Side-chain changes in a minibinder for a TetR/AcrR family repressor

The target was the TetR/AcrR family transcriptional repressor of the nem operon from Pseudoteredinibacter, possibly one domain of it: MARPRQFDREAAVMVAMNEFWQKGYSGVSVKSLCERLSITRSSFYNSFESLDALFEESMNLYLSHNPMQQLQDEDIPANEAIRNCFRVLCRLRAKDKLHRGCLIINTLNEGSAMPKATAQALESKIDNAIHALEAAVERAKKEKLIDRKQNSRALALCLQSLATGINTLSTQVHDEAELWGIADTTLSGLGF

The starting binder had 88 residues: SVDELKERIEEILKKAEEDPDPDAAEAFREIKEALDEYEENGGEFSPEVIENYAKYVLIMMSFARTPKASKEDREFIKDFILLLAFMQ

Folding the sequences together gives this model.
Amino acid sequence: MARPRQFDREAAVMVAMNEFWQKGYSGVSVKSLCERLSITRSSFYNSFESLDALFEESMNLYLSHNPMQQLQDEDIPANEAIRNCFRVLCRLRAKDKLHRGCLIINTLNEGSAMPKATAQALESKIDNAIHALEAAVERAKKEKLIDRKQNSRALALCLQSLATGINTLSTQVHDEAELWGIADTTLSGLGF
Amino acid sequence: SVDELKERIEEILKKAEEDPDPDAAEAFREIKEALDEYEENGGEFSPEVIENYAKYVLIMMSFARTPKASKEDREFIKDFILLLAFMQ
């Protein structure tokens, strides 16, 4: 005999993350999520202030598996940590059978109207990624792996642009070796 | 590793098979079969697994809150469901 289901907030965030990633920011509504979760609107609002609050939680959950975490590996040279970040990115995108790209970048490119606070939260995720890349570039300079005269922010922006391009192209280019070829070529040209 | 995931899923499946609610055992059995196929298919899940993600989340999390699931089982189930979203 099947037991009655109780609302599980953590399950709701996991389902919502997958829905936003697959269908886009504007493709998800409170109605569609309640249908997916088999809950009422009342149950939804008991746990979440708004759909946008849930979207912010979804972004945070998505980023818990962020390839940028590779940049923190101080047990290897900084250039290898940077290369590993892009190798993990290419592998994840090639293995994603839905070829969804990046939740964060897709949402920025969608251009849908959203509240100012939500837009700022979205932009801060990219700012954090650029900051993490800049820190890795500074470490590479300190380790004498790249030319110390190179502008660290300019290189970080180049690396973020590379990540953006790979994420976007991964919706069309599904082969891991081809995606890695883009990364390897560009990284080598930048001195990494 | 996938082998470690399969072992933990099998342990939890045995507990779910003792539950009078058949949905949990069925979900964990489907997931174990999907992990077996995942290795055989070069690291890809079938479209059925991908399409049923919400179903697996709801059923497996519901089981995780029963007395049959230990605290360690619940933490594993949560981590595994999140991992599934990224393995698609």
């Amino acid at each position: 005999m099947a037991r009655p289901r109780q609302f599980d907030r953590e399950a709701a965030v996991m389902v919502a993350m997958n829905e936003f990633w697959q269908k886009g920011y504007s493709g998800v509504s409170v109605k569609s999520l309640c249908e997916r979760l088999s809950i009422t609107r009342s149950s939804f609002y008991n746990s979440f202030e708004s759909l946008d609050a849930l979207f912010e939680e979804s972004m945070n959950l998505y980023l818990s598996h962020n390839p940028m975490q590779q940049l923190q590996d101080e047990d290897i040279p900084a250039n290898e940590a940077i290369r590993n970040c892009f190798r993990v990115l290419c592998r994840l995108r090639a293995k994603d059978k839905l070829h969804r790209g990046c939740l964060i970048i897709n949402t920025l490119n969608e251009g849908s109207a959203m509240p100012k606070a939500t837009a700022q939260a979205l932009e801060s995720k990219i700012d954090n990624a650029i900051h993490a890349l800049e820190a890795a570039v500074e470490r590479a300079k300190k380790e004498k792996l790249i030319d110390r005269k190179q502008n660290s922010r300019a290189l970080a922006l180049c690396l973020q642009s590379l990540a953006t391009g790979i994420n976007t192209l991964s919706t069309q280019v599904h082969d891991e070796a081809e995606l890695w070829g883009i990364a390897d070529t560009t990284l080598s040209g930048l001195g990494f | 590793s996938v082998d470690e995931l399969k072992e933990r899923i099998e342990e939890i499946l045995k507990k779910a098979e003792e539950d009078p609610d058949p949905d949990a055992a069925e979900a964990f059995r489907e997931i174990k079969e999907a992990l077996d196929e995942y290795e055989e298919n070069g690291g890809e899940f079938s479209p059925e697994v991908i399409e049923n993600y919400a179903k697996y989340v709801l059923i497996m999390m519901s089981f995780a809150r029963t007395p049959k699931a230990s605290k360690e089982d619940r933490e594993f189930i949560k981590d595994f469901i999140l991992l599934l979203a990224f393995m698609q």

The site comprised the target's N-terminal loop, a helical surface around Met14 and His65, and a loop containing Lys97. The binder approached it mainly with its third and fourth helices. All structures and binding outcomes here are predictions, with no experimental affinities behind them.

The first mutant, Leu82Ile with Gln88Met, was favored by the calculation and became the running best. In the fourth helix, Ile82 kept target Leu61 and His65 and exchanged Met17 for Met14. The C-terminal Met88 retained a backbone hydrogen bond to target Lys97 and added contact with Leu98. Either change may have improved the nonpolar fit.

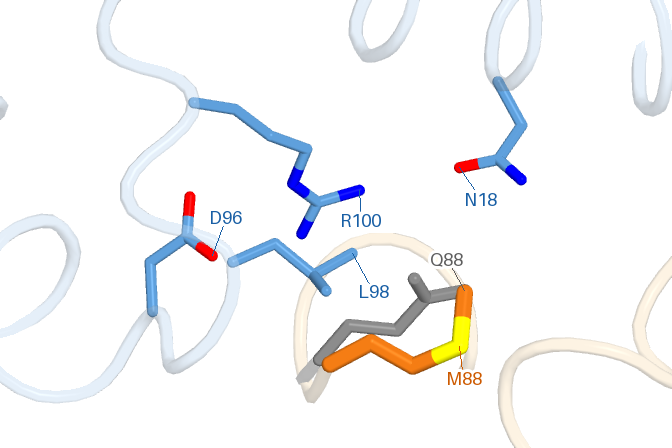
Gln88Met near target Asn18, Asp96, Leu98 and Arg100, with the old side chain gray, the new one orange and target residues blue. Only one of the repeated predictions is pictured each time, with dashes for its possible hydrogen bonds; the text follows the consensus of the predictions, so the two can differ.

Asp21Trp with Ile81Tyr made predicted binding much weaker, and the binder could not be placed reliably. Loop residue Asp21 had formed a salt bridge with target Arg3, and Ile81 had rested against target Met14. Lost charge pairing or aromatic bulk could have been responsible.

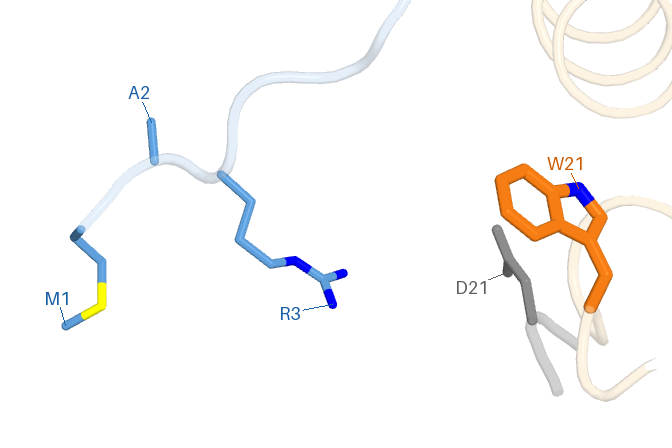
Asp21Trp beside target Met1, Ala2 and Arg3.

Tyr53Arg with Arg65Lys was strongly disfavored by the calculation, again without a dependable complex. In the third helix, Tyr53 had lain against target Asn18, while Arg65 had paired with target Asp8 and Glu10. Lysine keeps the charge but may bridge two carboxylates less well.

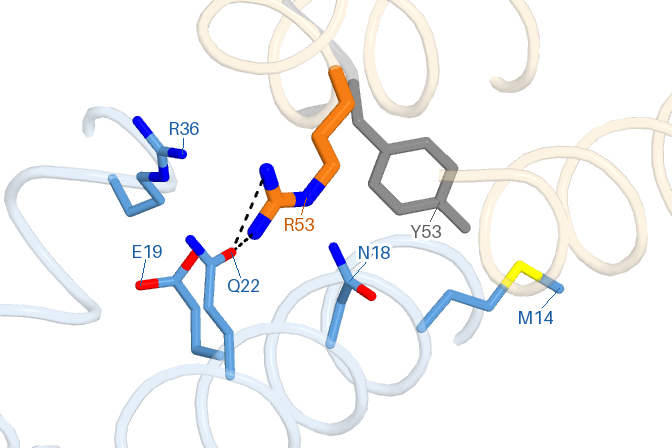
Tyr53Arg with target Met14, Asn18, Glu19, Gln22 and Arg36.

Ile82Val with Phe86Gln was far less likely to bind, by the model. The shorter Val82 lost target Met14. Nearby, Phe86 had nestled among target Met17, Trp21, Tyr62 and His65; glutamine touched only Trp21 and hydrogen-bonded to the His65 backbone. That bond probably did not repay the lost hydrophobic burial.

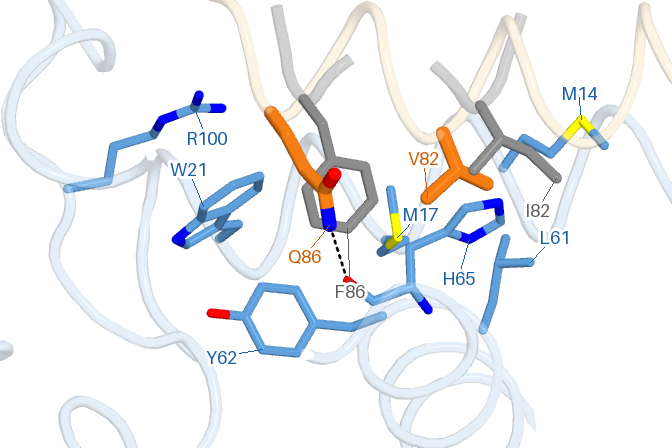
Phe86Gln and Ile82Val among target Met14, Met17, Trp21, Leu61, Tyr62 and His65.

Predicted binding was weaker for Pro22Ser with Met88Asn. Ser22, in the second helix, lost proline's contact with target Met1. Asn88 traded target Lys97 and Leu98 for a hydrogen bond to Asp96. The binder shifted, and its Asp19 lost a salt bridge to target Arg3, suggesting a looser hold on the target's N-terminus.

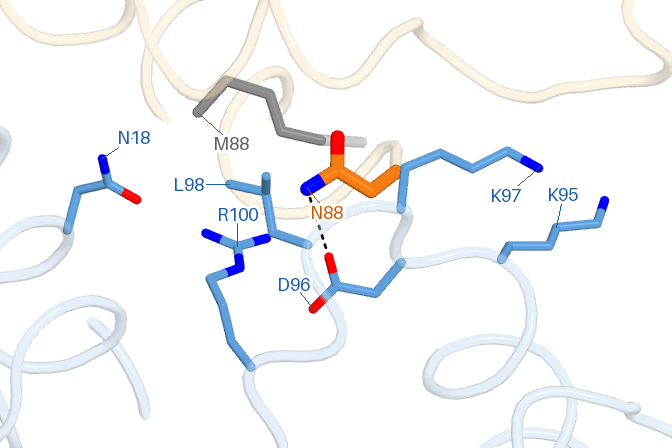
Met88Asn near target Lys95, Asp96, Lys97 and Leu98.

The calculation strongly disfavored Glu44Tyr with Ile82Ala. Loop position 44 still touched target Lys97, but Ala82 scarcely reached target Met14, Leu61 or His65. Like valine, alanine probably underfilled this space, although neither was tested alone.

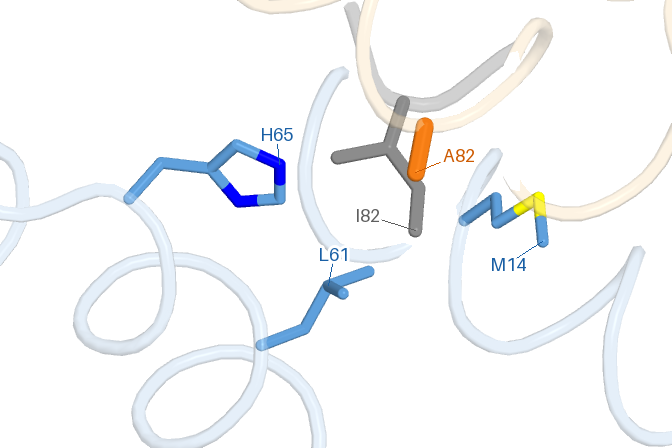
Ile82Ala facing target Met14, Leu61 and His65.

Pro22Asp with Arg65Ser gave much weaker predicted binding. Ser65, short and neutral, could not replace arginine's salt bridges to target Asp8 and Glu10. Asp22 lost target Met1, and the link from binder Asp19 to target Arg3 broke as it had with Ser22. Proline may therefore help position the preceding loop.

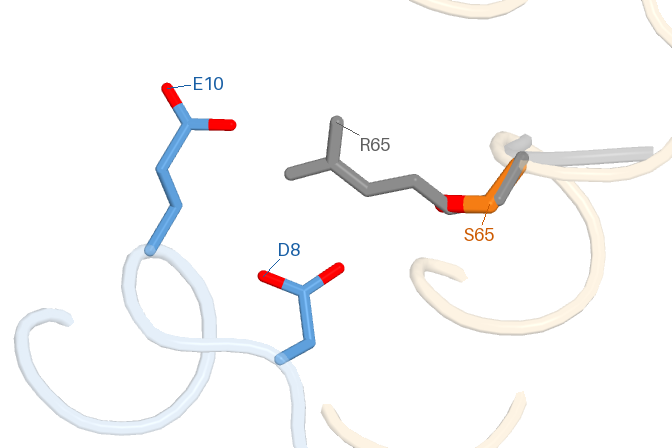
Arg65Ser opposite target Asp8 and Glu10.

By the model, Ala54Glu with Met88Tyr was much less likely to bind. Glu54, in the third helix, kept target Val15 and gained a salt bridge to Arg36. However, Tyr88 only grazed the target's Lys97 loop and lost the backbone hydrogen bond, while binder Leu58 left target Leu37. Either larger side chain may have disturbed the fit.

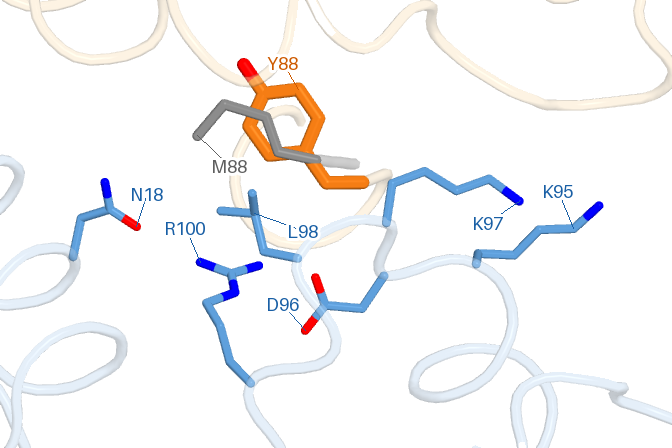
Met88Tyr beside target Lys95, Asp96, Lys97 and Arg100.

Glu44Asp with Val57Glu was heavily disfavored, and the calculation found no trustworthy arrangement. Glu44 had touched target Lys97, and Val57, in the third helix, had sat against target Ala11, Met14 and Val15. Burying a carboxylate in that nonpolar patch seemed the likelier cost.

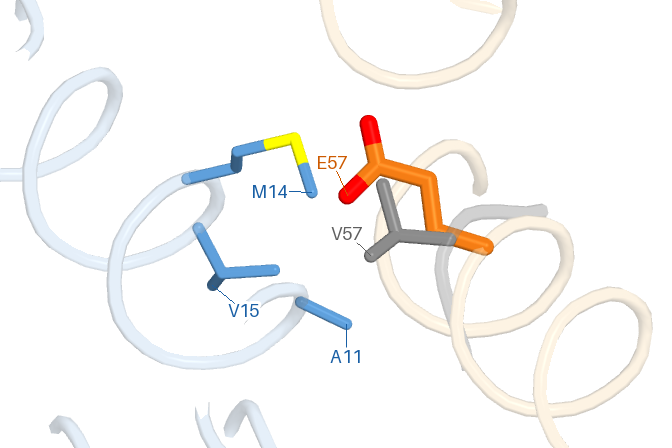
Val57Glu against target Ala11, Met14 and Val15.

For Glu44Ile with Leu58Phe, predicted binding was weaker. Ile44 still touched target Lys97 but lacked a complementary charge. Phe58, in the third helix, kept target Leu37 and exchanged Arg5 for Ala11 and Val15, while binder Met61 lost target Met14. The ring may have displaced neighboring contacts.

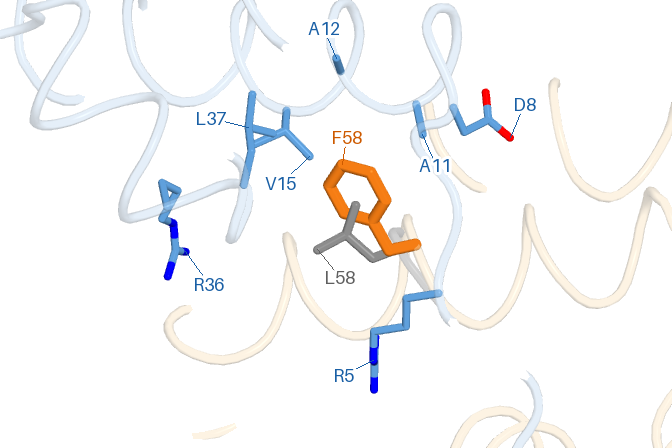
Leu58Phe among target Arg5, Ala11, Val15 and Leu37.

Ala54Ser with Ile81Leu was more likely to bind, by the model, and became the running best. Ser54 kept target Val15 and reached Arg36, Leu81 stayed on target Met14, and binder Lys78 regained close contact with target Glu10. These conservative changes may have refined the fit without crowding it.

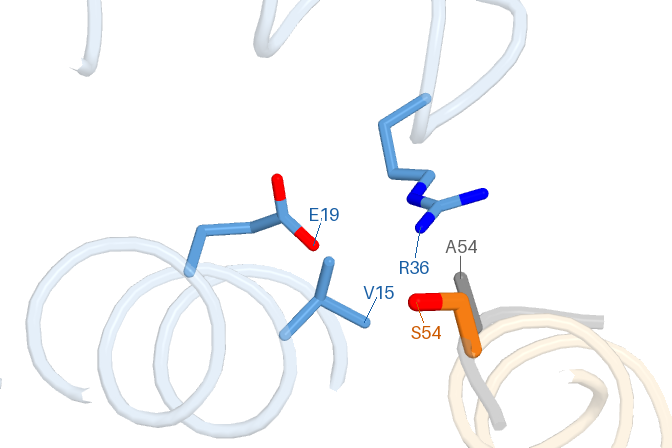
Ala54Ser near target Val15, Glu19 and Arg36.

The calculation disfavored Val2Asn with Thr66His and Met88Gln. Position 2, in the first helix, remained without a lasting target contact, and loop position 66 still only brushed target Arg3. Gln88 kept the backbone bond to target Lys97 and added a hydrogen bond to Asn18 and contact with Leu98, while binder Phe86 lost target Met17. These contacts did not clearly explain the result.

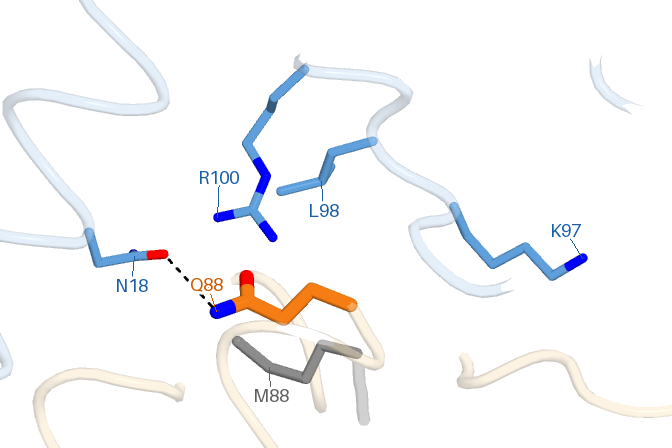
Met88Gln with target Asn18, Lys97, Leu98 and Arg100.

Ser54Lys with Leu58Tyr and Lys78Ile had far weaker predicted binding and no reliable placement. Lys54 would bring positive charge near target Arg36, and Tyr58 would put a ring where leucine had met target Leu37. Ile78, in the fourth helix, could not keep lysine's salt bridge to target Glu10. Any of these might have contributed.

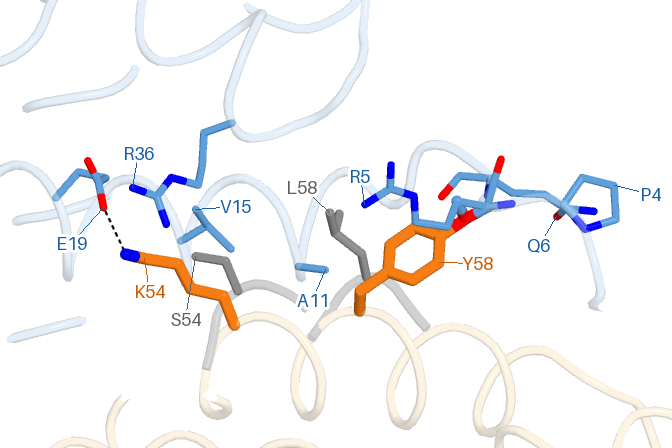
Leu58Tyr and Ser54Lys near target Arg5, Ala11, Val15, Glu19 and Arg36.

Asp19Leu with Asp36Glu and Tyr53Arg was much less likely to bind, by the model. Loop residue Leu19 gave up the salt bridge to target Arg3, and binder Asp21 lost its own. Position 36, in the second helix, made no persistent target contact before or after. Arg53 kept target Asn18 and hydrogen-bonded to Gln22 but lay close to Arg100. Repulsion there may have hurt both Arg53 mutants.

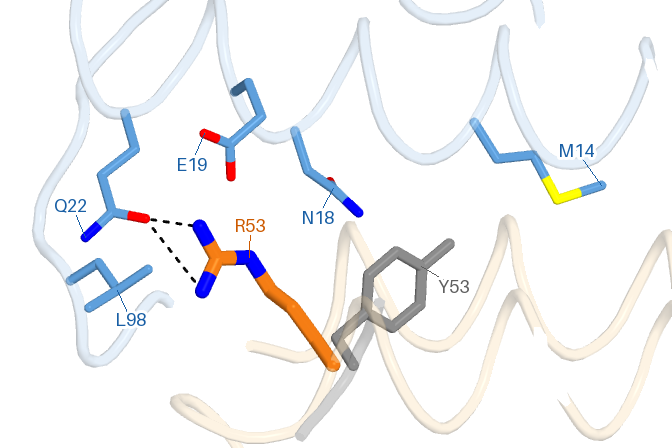
Tyr53Arg beside target Asn18, Glu19, Gln22 and Leu98.

Predicted binding was stronger for Glu18Asn with Pro47Asp and Leu58Ile, which became the running best. Asp47, in the third helix, formed a new salt bridge with target Lys97, which binder Glu44 no longer touched. Ile58 kept target Leu37. Asn18, in the first helix, made no stable target contact, though nearby binder Asp21 switched its salt bridge from target Arg3 to Arg5. The added charge pair was a plausible cause but was not isolated.

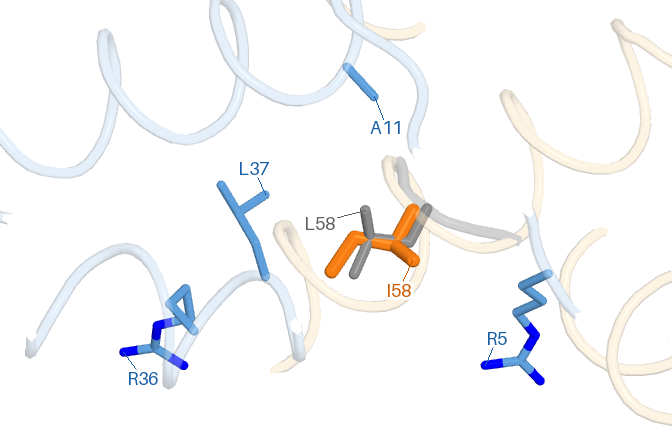
Leu58Ile among target Arg5, Ala11, Arg36 and Leu37.

The overall best design carried Glu18Asn, Pro47Asp, Ala54Ser, Leu58Ile, Ile81Leu, Leu82Ile and Gln88Met. It had a confidently modelled interface and was strongly favored over the start: SVDELKERIEEILKKAENDPDPDAAEAFREIKEALDEYEENGGEFSDEVIENYSKYVIIMMSFARTPKASKEDREFIKDFLILLAFMM

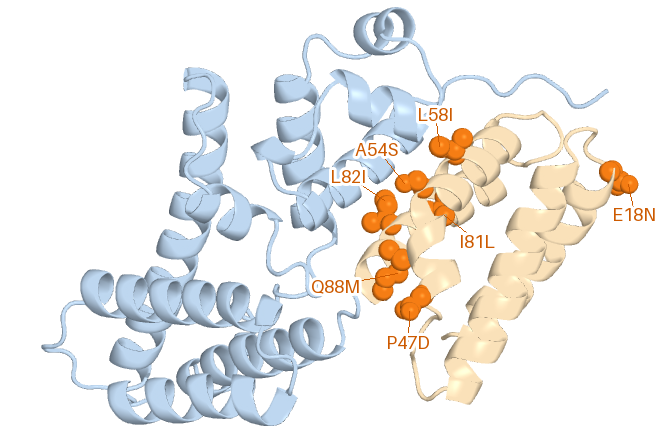
The final complex, with the target pale blue, the binder pale orange and side chains that differ from the start as orange spheres.

Because changes were always combined, preferences at single positions remained inferences. The predictions favored a hydrophobic center, with binder Val57, Met61, Leu81 and Ile82 around target Met14, Ile58 on target Leu37, and aromatic Phe86 against target Trp21 and Tyr62. Beside these, they favored tyrosine at binder position 53, a small residue at 54, and Met88 with its backbone bonded to target Lys97.

Around that center, the predictions favored complementary charges: binder Arg65, Arg74 and Lys78 facing target Asp8 and Glu10, binder Asp19, Asp21 and Asp23 facing target Arg3 and Arg5, and binder Asp47 facing target Lys97. They argued against shrinking binder position 82, replacing Pro22, Arg65 or Phe86, placing charge at 53, 54 or 57, and introducing aromatic rings at 58, 81 or 88.